Designing a minibinder for the flagellar chaperone FliS

FliS is a bacterial chaperone that escorts flagellin for export. The site is mostly helical, with nonpolar patches bordered by charged side chains.

Target sequence: MTYNQINNVIQQYGQIANTGGVQDASPHKLVQMLLNGAIDRIASAKGHMLRGNIPEKTRFINSAINIIGGLRESVNKDRGGDLGQNLFSLYEYMETRLFDANLKNDPTLLDEVTNLIGEIREAWDQIPAEKRTMSYMQAASASMSAMAG

The starting binder has 71 residues and three helices: DDDDDDDKKDKKKIAKEIAKNFNNFEGYIEDAFDLFRKFVKWLAENGLEDLDSEEELFDAALEFVESLKSQ

A model of the two together, with the target as the first chain:
């Protein structure tokens, strides 16, 4: 891959950020926001559950399920042997637990999922910035090769 | 049905094992890149190119992940 091909992909990211005014838009940021968002939605659902506000509890639980479903859909199960399959299954488990929490009105199931997401978020946040940049260039390289034909 | 404590213990152990192995993270970042590429495409298709804040970006990301479940 040539230097100019890599710059085109980076400029596409920069163009989106410039047109939207969002300078930190990145693959890592997207996943970070989704992990944080799931925790926030679960916390909101728990508050509504404890207050007996069933419509709002259900709305926030469904939002968390959708976020976790998006994360699950992003997992390449073939990568890393069992770890990819385990992560996919872990997200599936979280979705099932959130559904059961809503059905049973059980806040301890919300706490369980929060703790599981918290483990993943902590590790995600610790990925060094230079490693993130290197991985983006590698992924961009593969995409540019597919288009260069 | 009240016997799901074994599954809970297993999943907590798996979550910790995944977290410990995030140091070999190239694959997870590549997955994030693929998700992000889909998100940017989705933003363009839905006319959401002029996001001004992190809050607006997050709200768009919520709509995006909902669209993945629909189709």
């Amino acid at each position: 891959m040539t230097y100019n091909q890599i710059n085109n992909v980076i400029q596409q990211y920069g163009q989106i950020a410039n047109t939207g005014g969002v300078q930190d838009a990145s693959p890592h940021k997207l996943v970070q926001m989704l992990l944080n968002g799931a925790i926030d939605r679960i916390a909101s659902a728990k508050g509504h559950m404890l207050r007996g506000n069933i419509p709002e509890k259900t709305r926030f639980i469904n939002s968390a399920i959708n976020i976790i479903g998006g994360l699950r859909e992003s997992v390449n199960k073939d990568r890393g042997g069992d770890l990819g399959q385990n992560l996919f299954s872990l997200y599936e488990y979280m979705e099932t637990r959130l559904f059961d929490a809503n059905l049973k009105n059980d806040p301890t199931l919300l706490d369980e999922v929060t703790n599981l997401i918290g483990e993943i978020r902590e590790a995600w946040d610790q990925i060094p910035a230079e490693k993130r940049t290197m991985s983006y260039m590698q992924a961009a390289s593969a995409s540019m090769s597919a288009m260069a034909g | 049905d009240d016997d799901d404590d074994d599954d809970k213990k297993d999943k907590k152990k798996i979550a910790k094992e995944i977290a410990k192995n995030f140091n070999n993270f190239e694959g997870y970042i590549e997955d994030a890149f693929d998700l992000f590429r889909k998100f940017v495409k989705w933003l363009a298709e839905n006319g959401l190119e002029d996001l001004d804040s992190e809050e607006e970006l997050f709200d768009a990301a919520l709509e995006f992940v909902e669209s993945l479940k629909s189709q």

Structures and outcomes here are all computed, with each change in binding judged from a modelled interface rather than measured. Each variant is made from, and compared with, the best design so far. Edited residues are always the binder's, and the residues they touch are the target's.

Binder Glu26 grazes Ser135, Leu51 skims Gly20 to Val22, and Leu62 rests on Ile67. Do Glu26 to Lys, Leu51 to Ala and Leu62 to Lys improve, impair or maintain binding? They likely impair it. Lys62 gives up the nonpolar contact and sits near target Arg41, so repulsion may contribute.

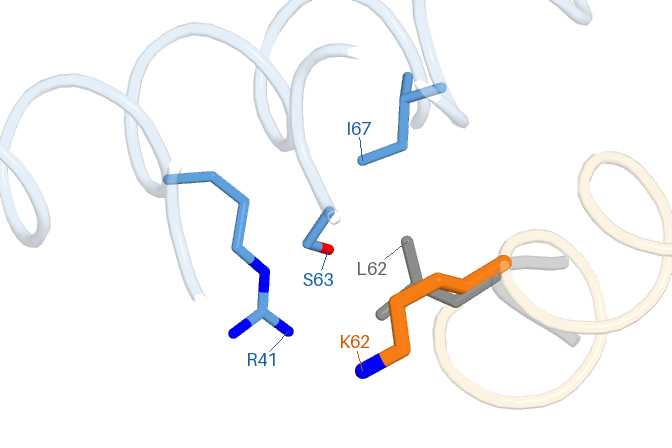
Leu62 to Lys near target Arg41 and Ile67, with the old side chain gray, the new one orange and target residues blue. These views use one predicted model apiece and draw its polar contacts as dashes; the description keeps to bonds found in a majority of the models.

Asp31 pairs with Arg79 and hydrogen-bonds to the Asn76 backbone, Asp52 brushes the Gly20 loop, and Glu66 meets Asn66. Would Asp31 to Glu, Asp52 to Leu and Glu66 to Ser make a stronger or weaker candidate? Weaker, the prediction suggests. Glu31 keeps the hydrogen bond but loses Arg79 and Ser74, and Ser66 hardly reaches its partner. These small losses may add up.

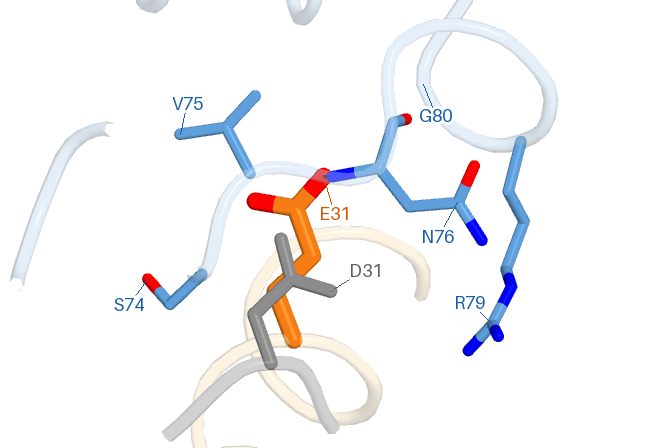
Asp31 to Glu beside target Ser74, Asn76 and Arg79.

Lys11 lies on Leu90 and Tyr93, Asp50 grazes Thr19, and Phe58 covers Met33 and Gly37. Do Lys11 to Ile, Asp50 to Leu and Phe58 to Thr help, hurt or do neither? They hurt predicted binding badly. Ile11 adds Leu116, but Thr58 scarcely reaches Met33. Glycine leaves room on a helix surface that a ring can fill and threonine probably cannot.

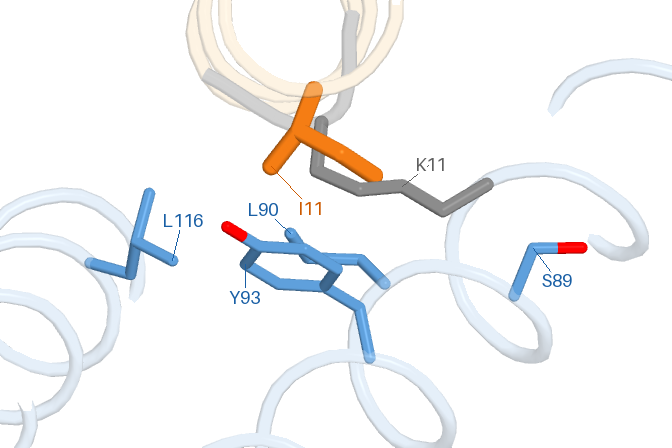
Lys11 to Ile among target Leu90, Tyr93 and Leu116.

Phe25 touches Ile127, Leu57 touches Val22, Ala25 and Met33, and Ala61 sits just short of Leu30, Met33 and Leu34. Is it true that Phe25 to Leu, Leu57 to Ile and Ala61 to Glu leave binding unaffected? No, it is predicted to drop. Leu25 keeps its contact, and Ile57 shifts toward Tyr13 and Ile16. Glu61 hydrogen-bonds to Tyr13 but brings charge against Leu30 and Met33, a plausible cost.

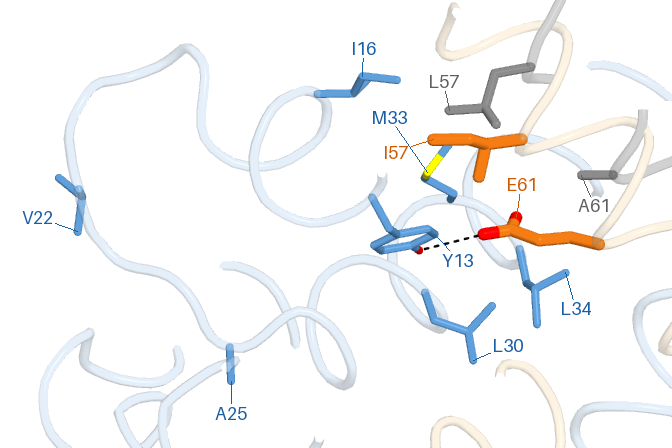
Leu57 to Ile and Ala61 to Glu near target Tyr13, Leu30 and Met33.

Phe25 again rests on Ile127, while Phe39 meets Leu30 and Glu54 forms a salt bridge with Lys29. What would you estimate for Phe25 to Leu, Phe39 to Tyr and Glu54 to Lys? They likely impair binding severely. The first two keep their partners, but Lys54 faces target Lys29, apparently turning attraction into repulsion.

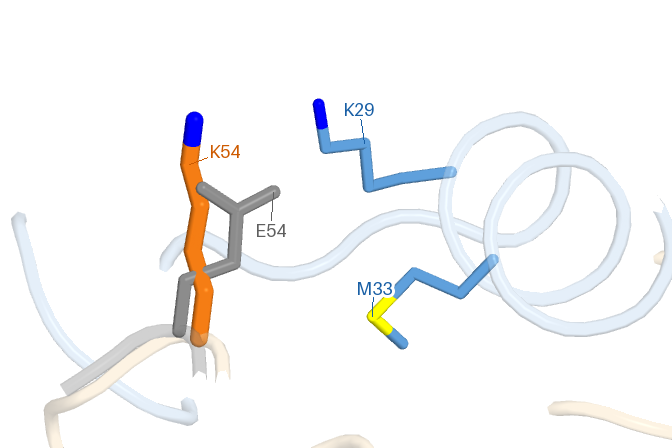
Glu54 to Lys beside target Lys29 and Met33.

Tyr28, in the second helix, leans on Leu87. Is Tyr28 to Phe a stronger or weaker candidate for binding? Stronger, it seems, and the edit is kept. Phe28 touches both Leu83 and Leu87. Removing the hydroxyl probably suits these leucines, whose side chains offer no hydrogen bond.

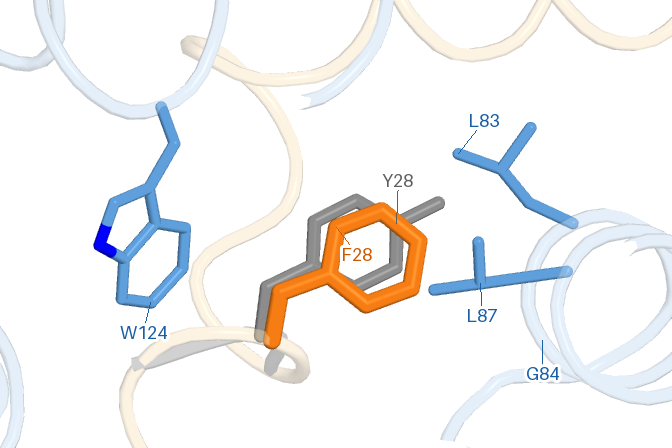
Tyr28 to Phe near target Leu83 and Leu87.

Loop residues Asp3 and Asp50 have no lasting partners, while Lys69 hydrogen-bonds to Asn66. How would you rate Asp3 to Phe, Asp50 to Gly and Lys69 to Leu? They help in the prediction, and all three carry forward. Phe3 settles on Tyr93, Thr96 and Arg97, Leu69 lies against Asn66 and Gly69, and Gly50 stays free. The added nonpolar packing may explain the gain.

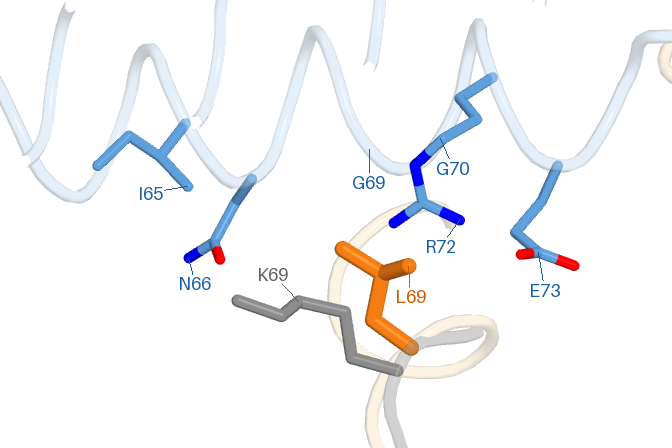
Lys69 to Leu near target Asn66 and Gly69.

Lys8, in the first helix, touches Glu112 and sits near the like-charged Arg97. Would Lys8 to Pro leave binding unaffected? Yes, essentially, in the model, and it is not kept. Pro8 still touches Glu112. Relief from repulsion may offset two losses, binder Asp1's bridge to Arg97 and Phe3's contact with Tyr93.

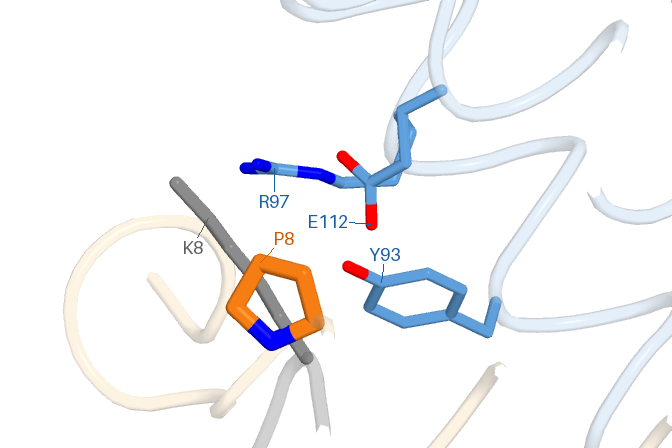
Lys8 to Pro near target Arg97 and Glu112.

Leu51 makes a backbone hydrogen bond to Thr19, Phe58 spans Met33, Gly37 and Arg41, and Leu62 meets Ile67. Do Leu51 to Ser, Phe58 to Ser and Leu62 to Trp improve, impair or maintain binding? They likely impair it greatly. Ser51 loses the bond and Ser58 nearly loses contact. Trp62 spreads over Phe58's former partners, yet seemingly cannot stand in for it.

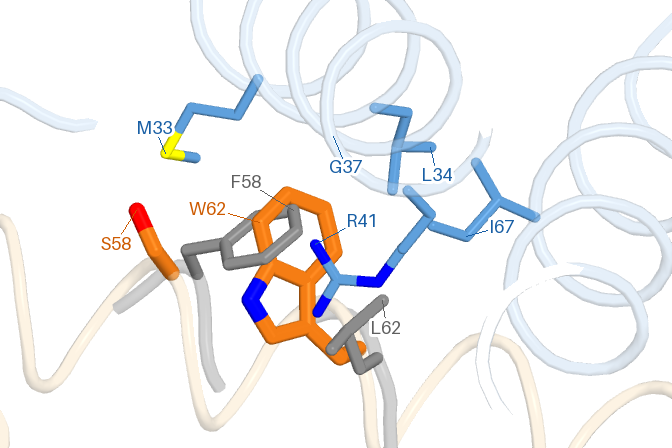
Leu62 to Trp and Phe58 to Ser near target Met33, Gly37, Arg41 and Ile67.

Asp1 pairs with Arg97, Ile29 contacts Trp124, Ile127, Arg132, Ser135 and Tyr136, and Asp52 grazes Gly20. Would Asp1 to Tyr, Ile29 to Tyr and Asp52 to Tyr strengthen or weaken the candidate? Neither; predicted binding is equivalent, and none is kept. Tyr1 loses the bridge and Tyr29 retains only Ile127 and Ser135. Tyr52 on Gly20 and Gly21, and a bridge from binder Asp2 to Lys104, may compensate.

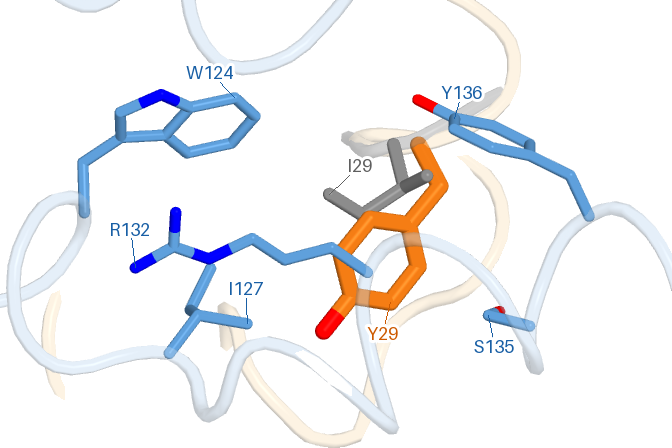
Ile29 to Tyr near target Trp124, Ile127 and Ser135.

Lys11 lies on Leu90 and Tyr93, Phe33 meets Pro27, Tyr136 and Ala139, and Asp52 skims Gly20. Do Lys11 to Met, Phe33 to Glu and Asp52 to Ser help, hurt or do neither? They help, by prediction, and all are kept. Met11 holds the same partners without a charge, which may suit that nonpolar patch. Glu33 touches Pro27 and Met134, and Ser52 is free. The contacts alone do not explain the gain.

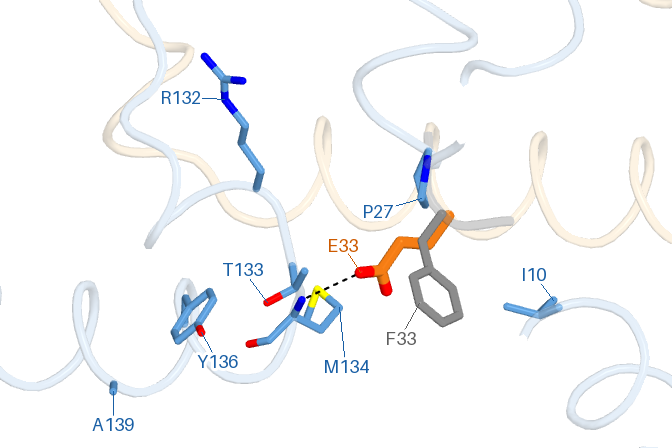
Phe33 to Glu near target Pro27, Met134 and Tyr136.

Glu33 touches Pro27 and Met134, Leu35 lies on Leu30 and Ser74, and Phe39 also meets Leu30. Is binding unaffected by Glu33 to Trp, Leu35 to Trp and Phe39 to Val? No, it is predicted to fall sharply. The model cannot place this binder reliably, so its contacts are unknown. Two bulky rings might crowd the second helix off the target.

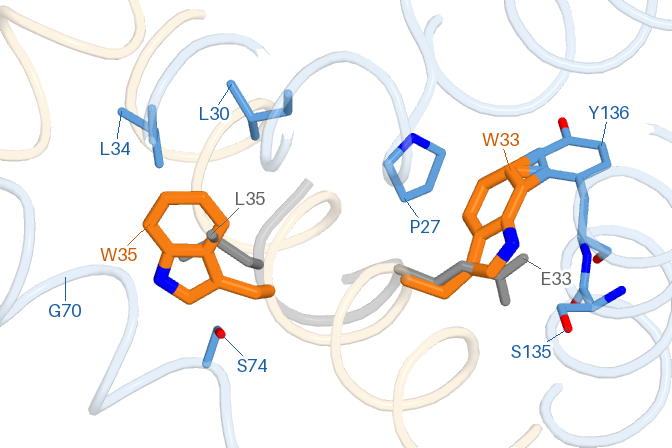
Glu33 to Trp and Leu35 to Trp, with target Pro27, Leu30 and Ser74.

Asn21 touches Leu83, Phe28 touches Leu83 and Leu87, and Glu33 meets Pro27 and Met134. What is your estimate for Asn21 to Phe, Phe28 to Tyr and Glu33 to Lys? They likely impair binding severely. All three keep their partners, and Tyr28 adds Trp124. The restored hydroxyl is a suspect, as are lost bridges from binder Asp1 to Arg97 and Glu30 to Arg79.

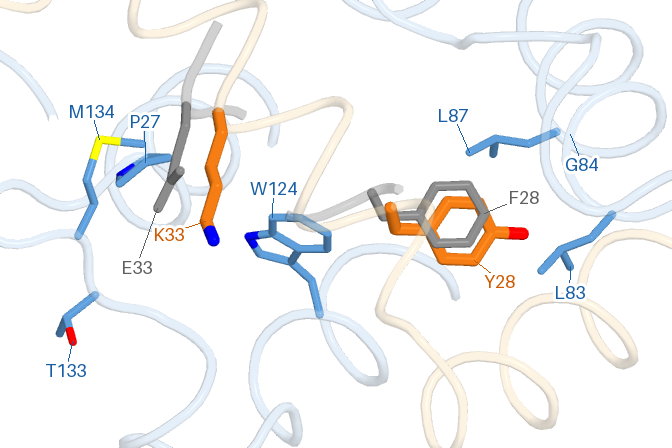
Phe28 to Tyr and Glu33 to Lys near target Pro27, Leu83 and Leu87.

Glu26 has no regular partner, Asp31 touches Ser74 through Asn76 and pairs with Arg79, and Phe36 covers Ala25 through Pro27 and Leu30. Would Glu26 to His, Asp31 to Trp and Phe36 to Val make a stronger or weaker candidate? Much weaker, the model suggests. His26 stays free, Trp31 trades Asn76 and Arg79 for Val31, Leu71 and Trp124, and Val36 loses Ala25 and Ser26. Valine may be too small to replace the ring.

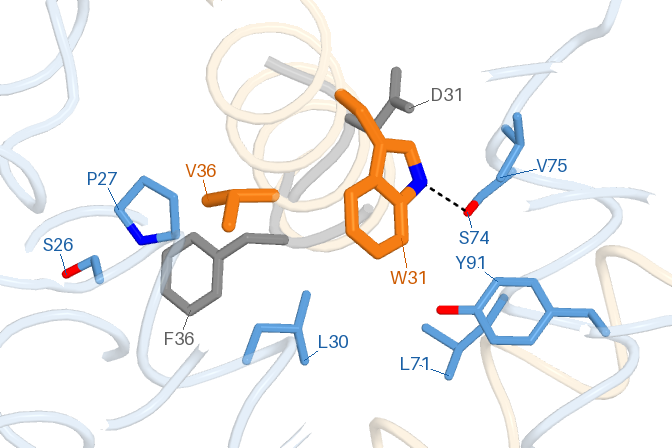
Asp31 to Trp and Phe36 to Val near target Pro27, Leu30 and Ser74.

Asp31 holds those same partners, Lys41 touches Met1, and Ser52 is free. How do Asp31 to Phe, Lys41 to Trp and Ser52 to Trp rate? Neutral in the prediction, so none carries forward. Phe31 drops the polar bonds but adds Gly80 and Gly84, Trp41 reaches Ser143 and Met147, and Trp52 makes only glancing contact. New packing can apparently make up for Asp31's bonds.

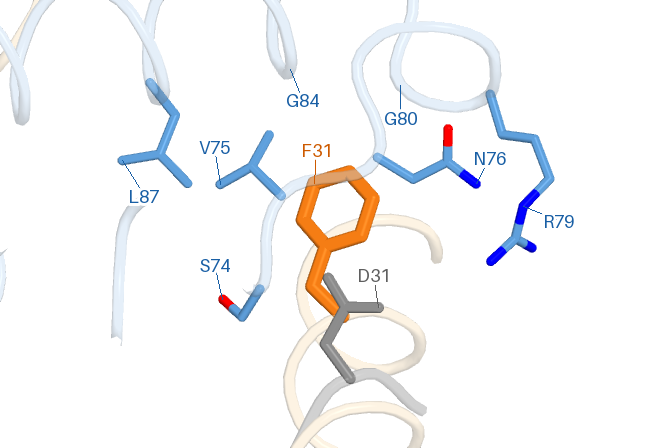
Asp31 to Phe near target Asn76, Arg79, Gly80 and Gly84.

Met11 rests on Leu90 and Tyr93, Phe36 on Ala25 through Pro27 and Leu30, and Leu62 on Ile67. Would Met11 to Ala, Phe36 to Leu and Leu62 to Phe leave binding unaffected? No, a steep drop is predicted. Ala11 trades Leu90 for Leu116, and Leu36 trades Ala25 for Tyr13 and Tyr136. Phe62 reaches Gly37, which binder Phe58 loses. Fit probably matters more here than added contacts.

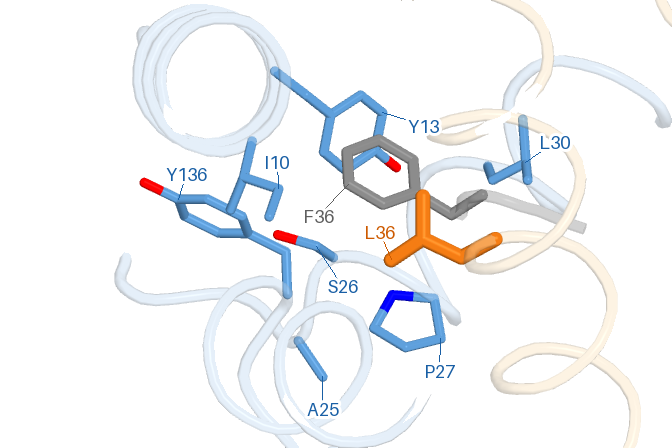
Phe36 to Leu near target Ala25, Pro27 and Leu30.

Ile29 touches Trp124 and Ile127, Glu54 pairs with Lys29, and Ala61 grazes Leu30 and Leu34. Do Ile29 to Trp, Glu54 to Arg and Ala61 to Trp improve, impair or maintain binding? They likely impair it greatly. Trp29 trades Ile127 for His28 and Lys131, and Arg54 probably repels target Lys29. Trp61 takes Leu34 and Ile67, seemingly displacing binder Val65 and Leu62.

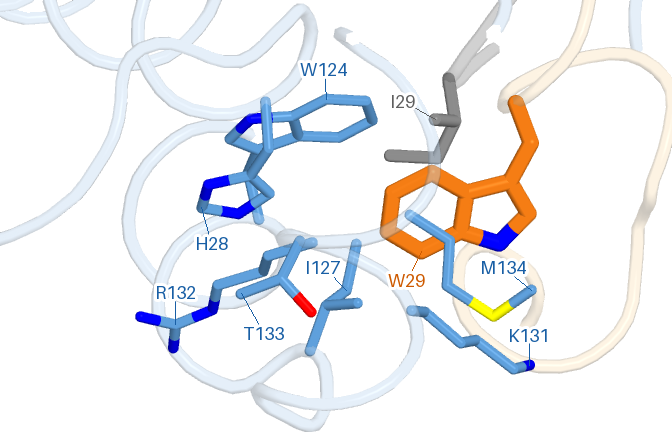
Ile29 to Trp near target His28, Trp124 and Lys131.

Glu17 touches Leu83, Phe22 meets Ile120, Ala123 and Trp124, and Leu51 grazes Ile16. Would Glu17 to Tyr, Phe22 to Met and Leu51 to Ala make a stronger or weaker candidate for binding? Stronger, it seems, and all three are kept. Tyr17 stays on Leu83 and hydrogen-bonds to Asp82, Met22 exchanges Ile120 for Ile127, and Ala51 only brushes Val22. Replacing an acid near Asp82 with a hydrogen-bond donor plausibly helps.

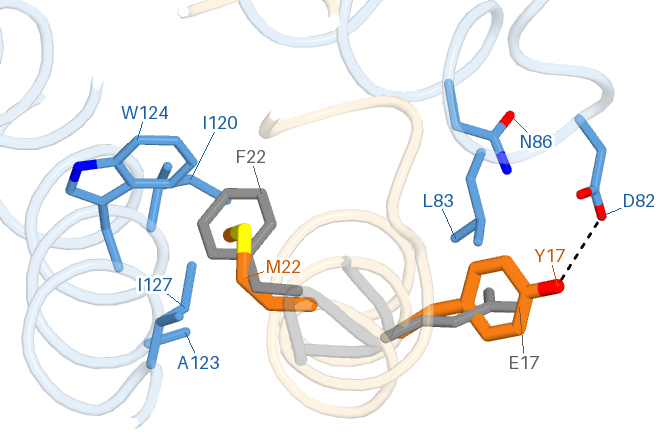
Phe22 to Met and Glu17 to Tyr near target Asp82, Leu83, Trp124 and Ile127.

That variant is the best overall, with a confidently modelled interface and far better predicted binding than the start: DDFDDDDKKDMKKIAKYIAKNMNNFEGFIEDAEDLFRKFVKWLAENGLEGASSEEELFDAALEFVESLLSQ

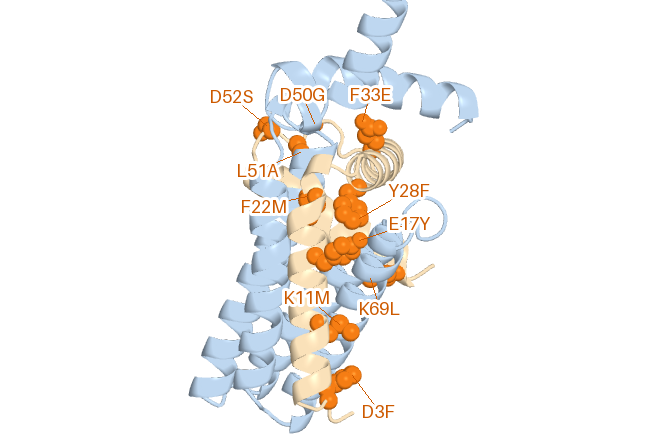
The final complex, with the target pale blue, the binder pale orange and side chains that differ from the start as orange spheres.

What does FliS want from a binder? The predictions favor nonpolar side chains fitted along all three helices. The clearest preference is Phe over Tyr at binder position 28, against target Leu83 and Leu87. Phe36 over Pro27 and Leu30, and Phe58 over Met33 and Gly37, also appear important, since every variant shrinking either fares far worse. Those edits always came with others, so this remains an inference. The improved combinations place Phe3 and Met11 by target Tyr93, Tyr17 by Asp82, Met22 by Trp124 and Leu69 by Gly69.

The predictions also favor an acid at binder position 54, facing target Lys29, whereas Asp31's bonds seem replaceable. They argue against positive charge at 54 or 62, charge or bulk at 61, large rings at 62, and tryptophans at 33 and 35 together. A side chain that gains contacts by displacing a well-placed neighbor is unlikely to improve predicted binding.